Student: The target is an ankyrin repeat-containing protein from Phytophthora: METPLLLRVKLALSPDFEAFPHVIQYVSDLLLPRTIDGAIYNDLHRIKKVYEPFLPRTVGAMDGAAARGRLDILQSLQSAHREGCSSAAFVGAAAHAHLDVIWWLNEFYESLARPAEMVNAAARNGHVQVVEFLRRKLNREELVSALEVATASGHRNVAELLRVKLIGD

The starting nanobody is: QVKLQESGGGLVQPGESLTLSCAVSVRLSSLGIVGWYRQAPGKQREMVASIYISGSTRYLDSVKGRFTVSRDNTKNTVKLQMNSLKPEDTAIYYCNAKEYDGLDAYQYWGQGTQVTVSS

Predicted complex (target, then binder):
């Protein structure tokens, strides 16, 4: 069973390629994402409805929603989506300072938390509140690594926080 | 220590409304999640409604559309508007707050307020 054609491909190509349906299908398939995940985390109801039977669902749906701070999408997915998420959900939420998403993820997916990676992502993006939130989960080597990331990324307030924490326990 | 005090419980008829209020002794902005739990006789305590620091809300399925949780950071209060009450909603309602230290949560509970919906 062939996937439904993208409307833009059908409109742009079909008058000139009516005799070549395999070319139309091939171009449409090249433009489709490999999963339905993007339609889910961007809340694209019509695309989801049309393509869900043809595109696989992965952890990317929850990972993408988490990185985008979409707690509403995460909550709607939780009961219906057996795929769950990966550690990328935590790291993405940390990279964009979505604390409520981090708390929600920790309640239901605690074993996937990666504090050192999360702090590095937050430090790279200057999110001092996330670094402060998670620094107690890091050992000295991990704190030094985060300090190097914050310094290289030009985030003096994060670097200062990490220096203070390295001196005091 | 965070102190929570509930008010607004009582006895009502089916279909009526109640508003529960919870006074919180600290700034609400220092708490990650605040909300309401309930415990009916012989049952486990269950989450009814929660509101995150971002303003996002979460509801027990059986109350969704009937109950609304809100917070007032200026007054340091959390409210639960309960509409279309049913006998099944009869329980002690507890205010709850979660204060996060990293990924660890410290929970605080109020004393509870009785809500009774006559059968």
């Amino acid at each position: 069973m062939e996937t439904p054609l993208l409307l833009r491909v059908k409109l742009a190509l079909s008058p000139d390629f009516e005799a070549f349906p395999h070319v139309i299908q091939y171009v449409s398939d090249l433009l489709l994402p490999r999963t339905i995940d993007g339609a889910i985390y961007n809340d694209l109801h019509r695309i989801k409805k049309v393509y869900e039977p043809f595109l696989p669902r992965t952890v990317g749906a929850m990972d993408g929603a988490a990185a985008r701070g979409r707690l509403d999408i995460l909550q709607s997915l939780q009961s219906a989506h057996r795929e769950g998420c990966s550690s990328a959900a935590f790291v993405g939420a940390a990279a964009h300072a979505h604390l409520d998403v981090i708390w929600w993820l920790n309640e239901f997916y605690e074993s996937l938390a990666r504090p050192a990676e999360m702090v590095n992502a937050a430090a790279r993006n200057g999110h001092v509140q996330v670094v402060e939130f998670l620094r107690r989960k890091l050992n000295r080597e991990e704190l030094v690594s985060a300090l190097e990331v914050a310094t290289a990324s030009g985030h003096r307030n994060v670097a200062e926080l990490l220096r203070v924490k390295l001196i005091g326990d | 220590q965070v102190k929570l005090q509930e008010s607004g419980g009582g006895l009502v008829q089916p279909g009526e409304s109640l508003t529960l209020s919870c006074a919180v002794s600290v700034r609400l902005s220092s708490l990650g999640i605040v909300g309401w739990y309930r415990q009916a006789p012989g049952k486990q305590r269950e989450m009814v409604a929660s509101i995150y620091i971002s303003g996002s809300t979460r509801y027990l399925d059986s109350v969704k559309g009937r109950f609304t949780v809100s917070r007032d950071n200026t007054k340091n209060t959390v409210k639960l508007q309960m509409n279309s009450l049913k006998p099944e909603d009869t329980a002690i309602y507890y205010c709850n707050a979660k204060e996060y230290d990293g990924l660890d949560a410290y929970q605080y509970w109020g004393q509870g307020t009785q809500v009774t919906v006559s059968s």

All structures and binding effects here are predictions, so experiments might show otherwise.

How does predicted affinity change with p.Asp101Arg, p.Leu103Ile and p.Asp104Asn in the binder's CDR3?

Tutor: Predicted affinity falls, so the starting design remains the current lead. Its Asp101 and Asp104 form salt bridges with target Arg136 and Lys137, while its Leu103 rests against target Asn106 and Leu134. The mutant cannot be placed reliably, but removing acids and adding a positive charge plausibly suits that basic loop poorly.

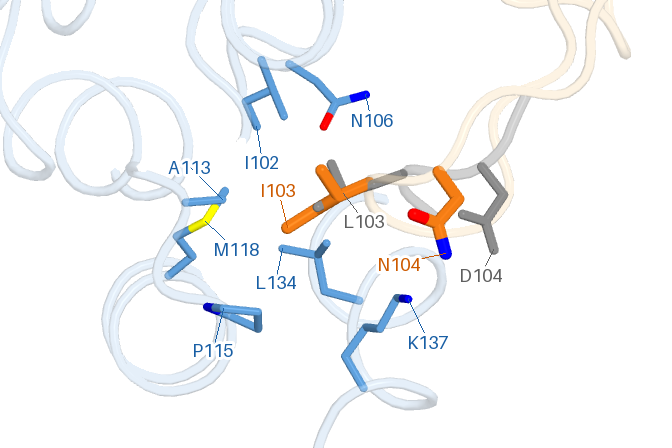
Mutations p.Leu103Ile and p.Asp104Asn, with old side chains gray, new ones orange, and target residues including Asn106, Leu134 and Lys137 blue. Only one of the repeated predictions is pictured each time, with dashes for its possible hydrogen bonds; a bond that most other predictions lack is treated as absent in the text.

Student: After p.Ile53Leu in CDR2 and p.Leu103Thr, how well is the nanobody expected to bind?

Tutor: Probably less well than before. Binder Ile53 normally touches target Trp103. The new contacts are uncertain, though a small, polar threonine may cover target Leu134 less well than leucine does.

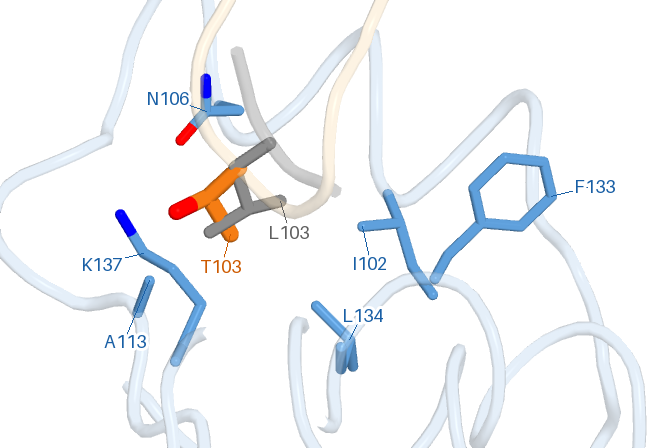
Mutation p.Leu103Thr near target Asn106, Phe133 and Leu134.

Student: Are p.Ser54Asn and p.Leu103Phe deleterious to predicted binding?

Tutor: Yes, deleterious. Binder Ser54, in CDR2, hydrogen-bonds to target Asp100 in the current lead. Both replacements add bulk, so crowding is possible, but no dependable structure confirms it.

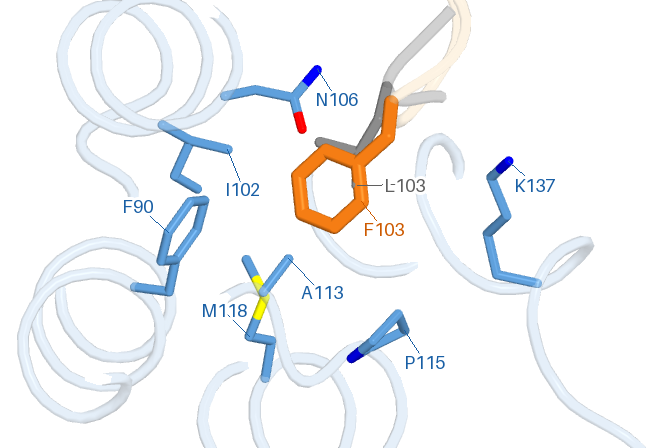
Mutation p.Leu103Phe near target Asn106, Pro115 and Met118.

Student: Describe the change in predicted affinity from p.Gly32Ala in CDR1 and p.Arg58Met in CDR2.

Tutor: Predicted affinity rises, and this mutant becomes the current lead. Alanine's methyl group packs against target Trp103, which glycine only grazes. Methionine gives up arginine's salt bridge to target Glu107 and contact with Phe108, keeps Gln75, and reaches the hydrophobic Leu71 and Trp104. Binder Tyr59 also gains a backbone hydrogen bond to target Gln75. Better nonpolar packing from either mutation may outweigh the lost charge pair.

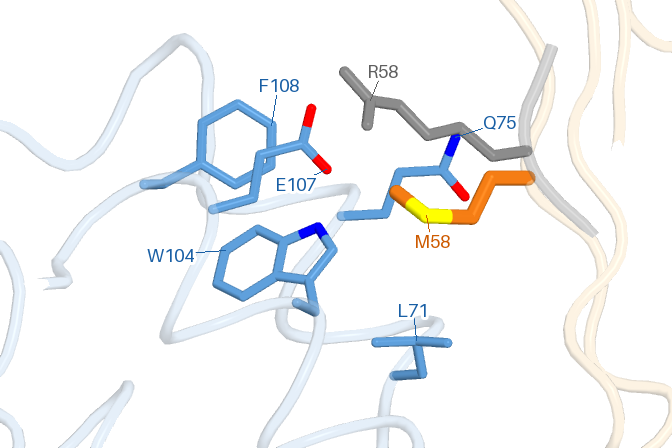
Mutation p.Arg58Met near target Leu71, Gln75, Trp104 and Glu107.

Student: After p.Val34Ala and p.Tyr52Phe, how good is predicted binding?

Tutor: Probably about as good as before, so neither is kept. Binder position 34, in CDR1, makes no lasting contact either way. In CDR2, phenylalanine keeps tyrosine's packing against target Leu71 and Asp100 but loses Trp103. The hydroxyl seems dispensable.

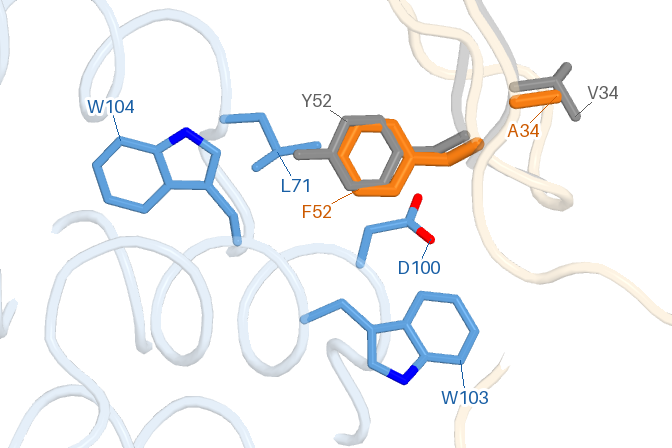
Mutations p.Tyr52Phe and p.Val34Ala with target Leu71, Asp100 and Trp103.

Student: Do p.Ser56Gln and p.Leu103Asn harm predicted binding?

Tutor: Yes, severely. In the current lead, Ser56 hydrogen-bonds to target Asp100, and binder Leu103 lies against target Phe133 and Leu134. The mutant's placement is unresolved, but glutamine may be too long for the first site, or asparagine too polar for the second.

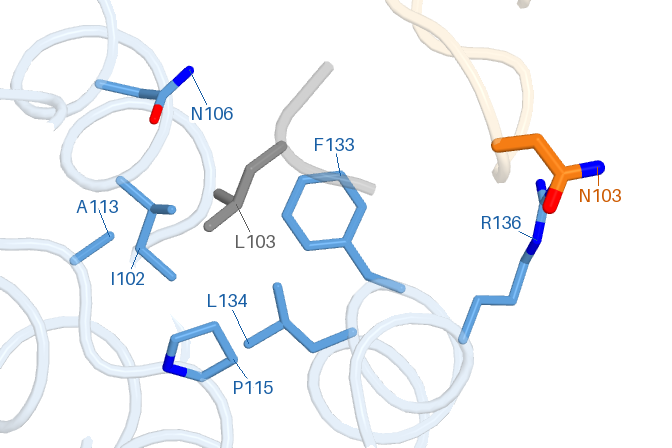
Mutation p.Leu103Asn laid onto the earlier design's pose, near target Asn106, Phe133 and Leu134.

Student: What happens to predicted affinity with p.Asp101Trp, p.Gly102Tyr and p.Asp104Ala?

Tutor: Predicted affinity falls sharply, and no clear binding arrangement emerges. Both acids facing target Arg136 and Lys137 disappear. Two large rings may also crowd CDR3, where the glycine only brushes target Trp103 and Phe133.

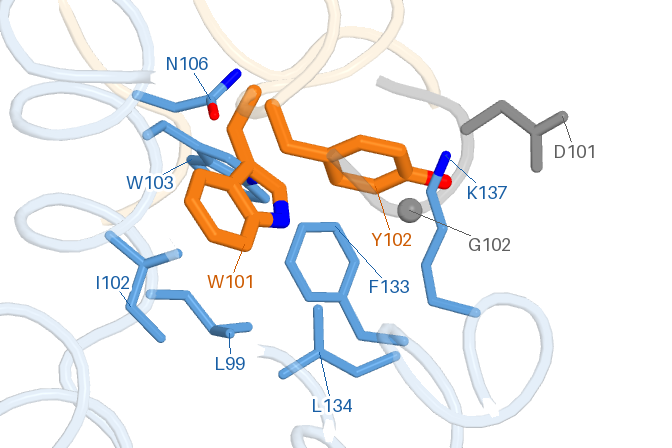
Mutations p.Asp101Trp and p.Gly102Tyr laid onto the earlier design's pose, near target Trp103, Phe133 and Lys137.

Student: After p.Tyr100Leu, p.Asp101Lys and p.Gly102Asp, how well is it expected to bind?

Tutor: Probably far less well. Binder Tyr100 packs against target Trp103 and Phe133 and hydrogen-bonds to that tryptophan's backbone. Leucine has neither ring nor hydroxyl, and the new lysine could repel target Arg136, though the mutant's geometry is too uncertain to tell.

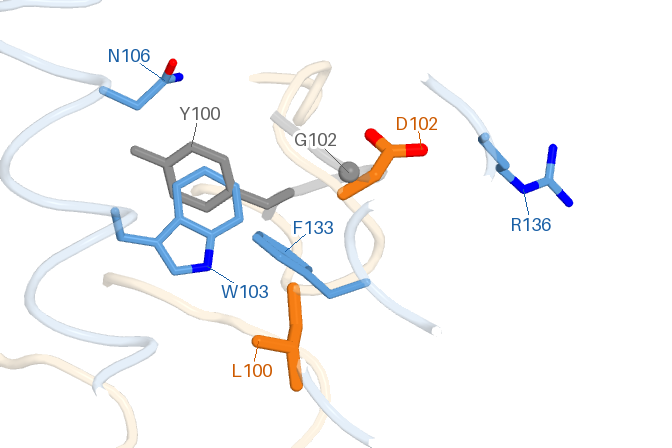
Mutations p.Tyr100Leu and p.Gly102Asp near target Trp103, Phe133 and Arg136.

Student: Are p.Ser54Gly, p.Gly102Pro and p.Asp104Ser predicted to be deleterious?

Tutor: Yes, strongly. They remove the hydroxyl that bonds to target Asp100 and the charge that pairs with target Lys137, while proline may distort CDR3. Without a trustworthy pose, the cause stays open.

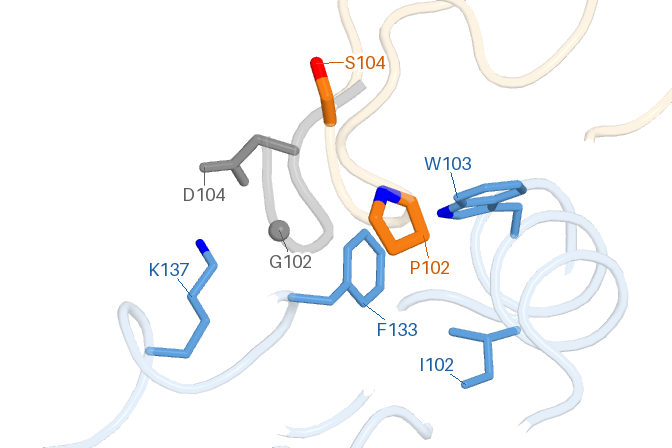
Mutations p.Gly102Pro and p.Asp104Ser laid onto the earlier design's pose, near target Phe133 and Lys137.

Student: Describe the change in predicted affinity from p.Asp104Gln and p.Ala105Lys.

Tutor: Predicted affinity rises, and both join the current lead. Glutamine loses the salt bridge to target Lys137 and finds no steady partner. Lysine, replacing an alanine without stable contacts, pairs with target Glu107, and binder Tyr100 gains packing against target Asn106. The new bridge may more than repay the old one.

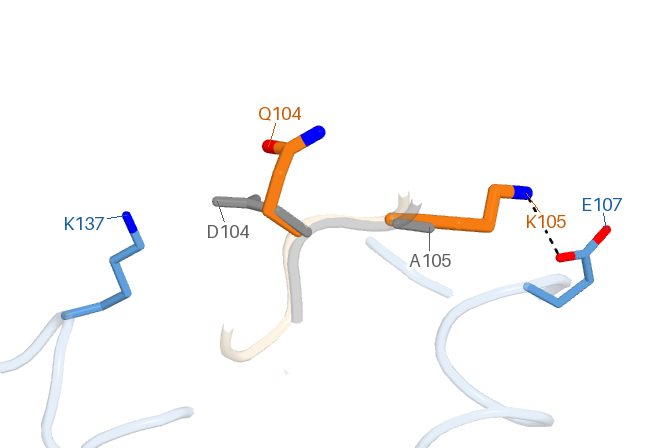
Mutations p.Asp104Gln and p.Ala105Lys with target Glu107 and Lys137.

Student: After p.Tyr52Asp and p.Tyr59Ile, how good is predicted binding?

Tutor: Probably much worse. Binder Tyr52 covers target Leu71, Asp100 and Trp103, so aspartate would remove a ring and put like charges together. Binder Tyr59 bonds to target Gln75 through its backbone, making that substitution harder to interpret, especially with no reliable structure.

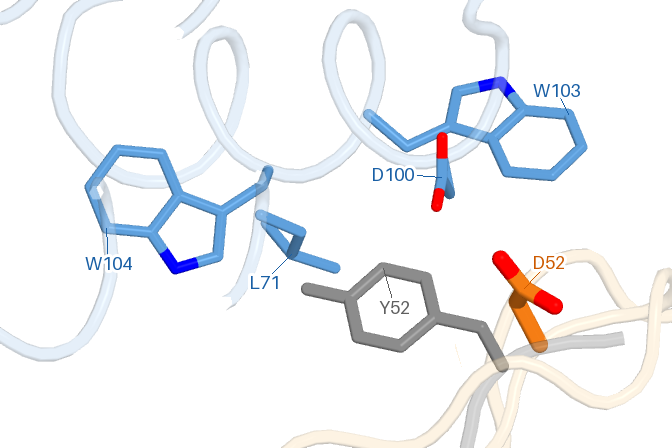
Mutation p.Tyr52Asp near target Leu71, Asp100 and Trp103.

Student: Are p.Tyr52Leu and p.Leu103Tyr deleterious to modelled binding?

Tutor: Yes, markedly. The new contacts are unclear. Leucine may cover target Leu71 and Trp103 less well than a flat ring, while tyrosine may be too large beside target Phe133 and Leu134.

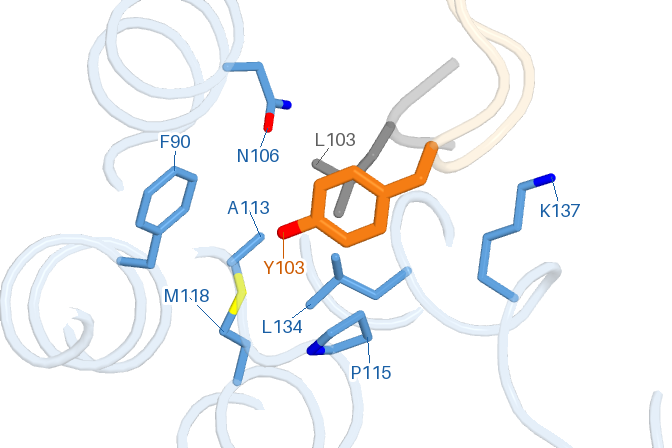
Mutation p.Leu103Tyr near target Pro115, Met118 and Leu134.

Student: How does predicted affinity respond to p.Ile53Leu, p.Ser56Thr and p.Tyr100Phe?

Tutor: Predicted affinity rises, and all three enter the current lead. Leucine preserves the contact with target Trp103. Threonine keeps the hydrogen bond to target Asp100 and, with an extra methyl group, also reaches Leu71. Phenylalanine retains target Trp103 and Asn106 and adds Phe133, while binder Lys98 gains contact with target Glu107. Closer hydrophobic packing is a likely reason, though no single mutation can take the credit.

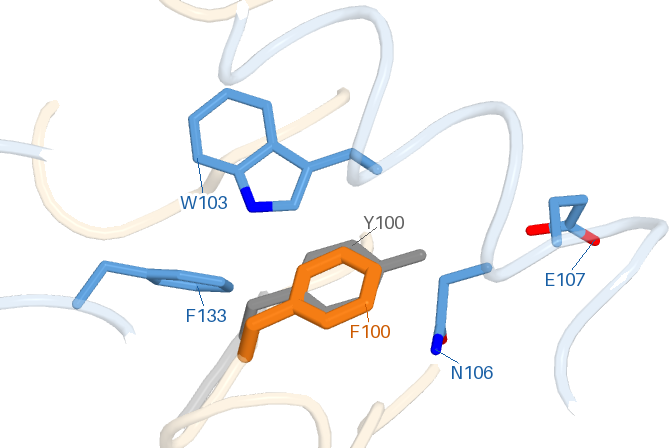
Mutation p.Tyr100Phe near target Trp103, Asn106 and Phe133.

Student: After p.Gly102Ser and p.Lys105Leu, how well is it expected to bind?

Tutor: Probably about as well as before, so the current lead stands. Where glycine makes only glancing contact, serine hydrogen-bonds to the backbone of target Phe133 and touches Lys137. Leucine still meets target Glu107, but without a salt bridge. Binder Asp101 loses its bridge to target Lys137, and binder Leu103 trades packing against target Pro115 and Met118 for Asn106. Gains and losses appear to cancel.

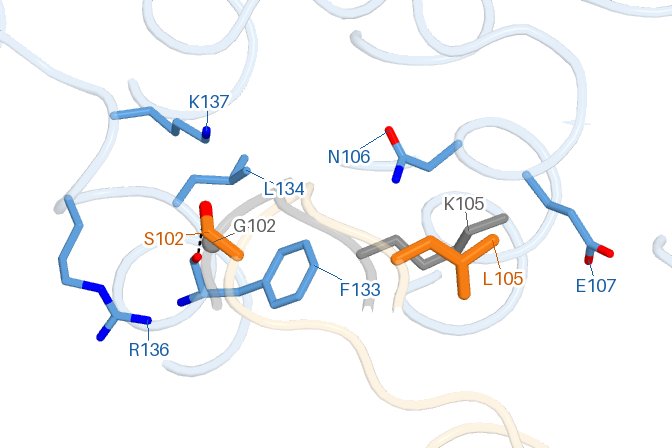
Mutations p.Gly102Ser and p.Lys105Leu near target Glu107, Phe133 and Lys137.

Student: Do p.Ser54Gly, p.Thr56Ile and p.Phe100Trp harm predicted binding?

Tutor: Yes, greatly. Both hydroxyls that bond to target Asp100 vanish, and tryptophan may overfill the space by target Trp103 and Phe133. That is inference, as the mutant has no well-defined placement.

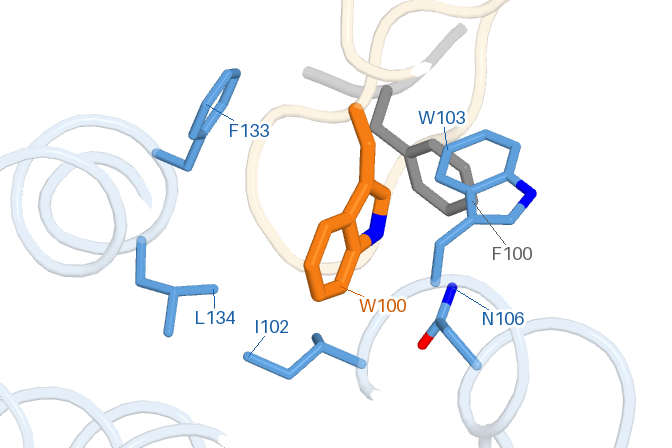
Mutation p.Phe100Trp near target Trp103, Asn106 and Phe133.

Student: Describe the change in predicted affinity from p.Tyr52Arg, p.Tyr59Trp and p.Lys105Val.

Tutor: Predicted affinity falls steeply. Arginine replaces the ring lying against target Leu71 and Trp103, and valine cannot form a salt bridge with target Glu107. The complex is too uncertain to show whether the backbone bond to target Gln75 survives.

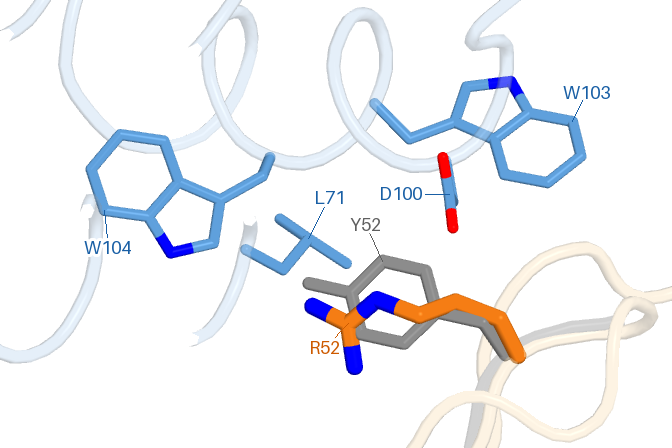
Mutation p.Tyr52Arg laid onto the earlier design's pose, near target Leu71, Asp100 and Trp103.

Student: After p.Asp101Glu and p.Leu103Phe, how good is predicted binding?

Tutor: Probably far worse. The longer glutamate keeps the bridge to target Arg136 but loses Lys137. Phenylalanine keeps leucine's contacts and adds packing against target Phe90, Asn106 and Ala113, so contacts alone hardly explain so large a drop. The lost bridge or strain from the larger ring may contribute.

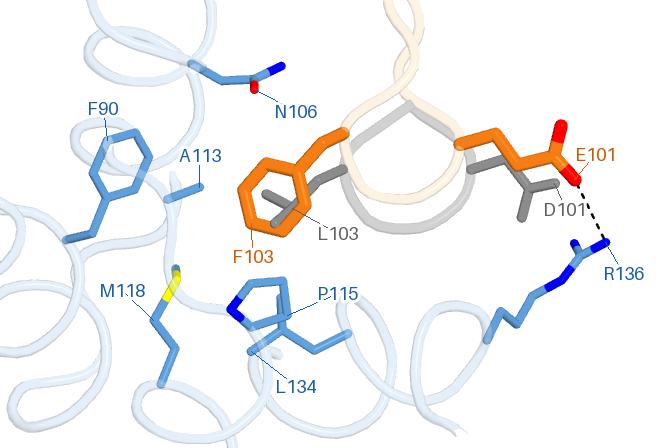
Mutations p.Leu103Phe and p.Asp101Glu near target Phe90, Met118, Leu134 and Arg136.

Student: Which design is best overall?

Tutor: The current lead, carrying p.Gly32Ala, p.Ile53Leu, p.Ser56Thr, p.Arg58Met, p.Tyr100Phe, p.Asp104Gln and p.Ala105Lys. It is predicted to bind far better than the starting design, with moderate confidence in its interface.

Its sequence is: QVKLQESGGGLVQPGESLTLSCAVSVRLSSLAIVGWYRQAPGKQREMVASIYLSGTTMYLDSVKGRFTVSRDNTKNTVKLQMNSLKPEDTAIYYCNAKEFDGLQKYQYWGQGTQVTVSS

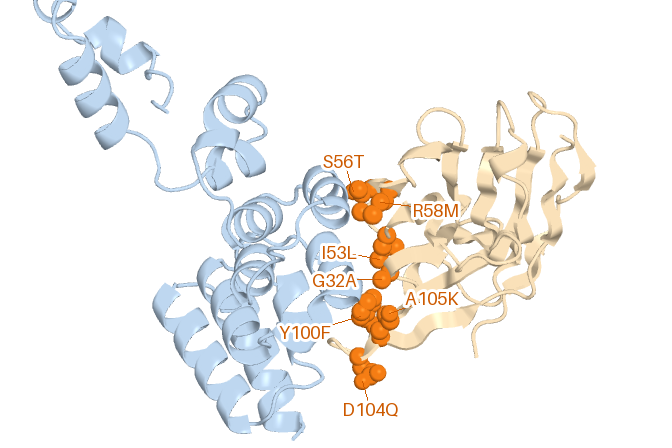
The whole final complex, with the target pale blue, the binder pale orange, and side chains that differ from the start as orange spheres.

Student: What does this target want from a binder?

Tutor: The predictions favor close hydrophobic packing on its helices. Binder Ala32, Tyr52, Leu53 and Phe100 surround target Trp103, with tyrosine or phenylalanine suiting both aromatic positions, and binder Met58 covers target Leu71 and Trp104. Binder Leu103 fits against target Pro115, Met118, Phe133 and Leu134, and bonds through its backbone to Asn106.

They also favor matched polar partners: small hydroxyl side chains at binder positions 54 and 56 for target Asp100, binder Asp101 for target Arg136 and Lys137, and binder Lys98 and Lys105 for target Glu107. An acid at binder position 104 appears optional.

In the binder, they argue against replacing Ser54, Asp101 or Leu103, removing the ring at 52, using leucine or tryptophan at 100, or putting tyrosine, aspartate or proline at 102. Each caution is tentative, because every mutant changes more than one position.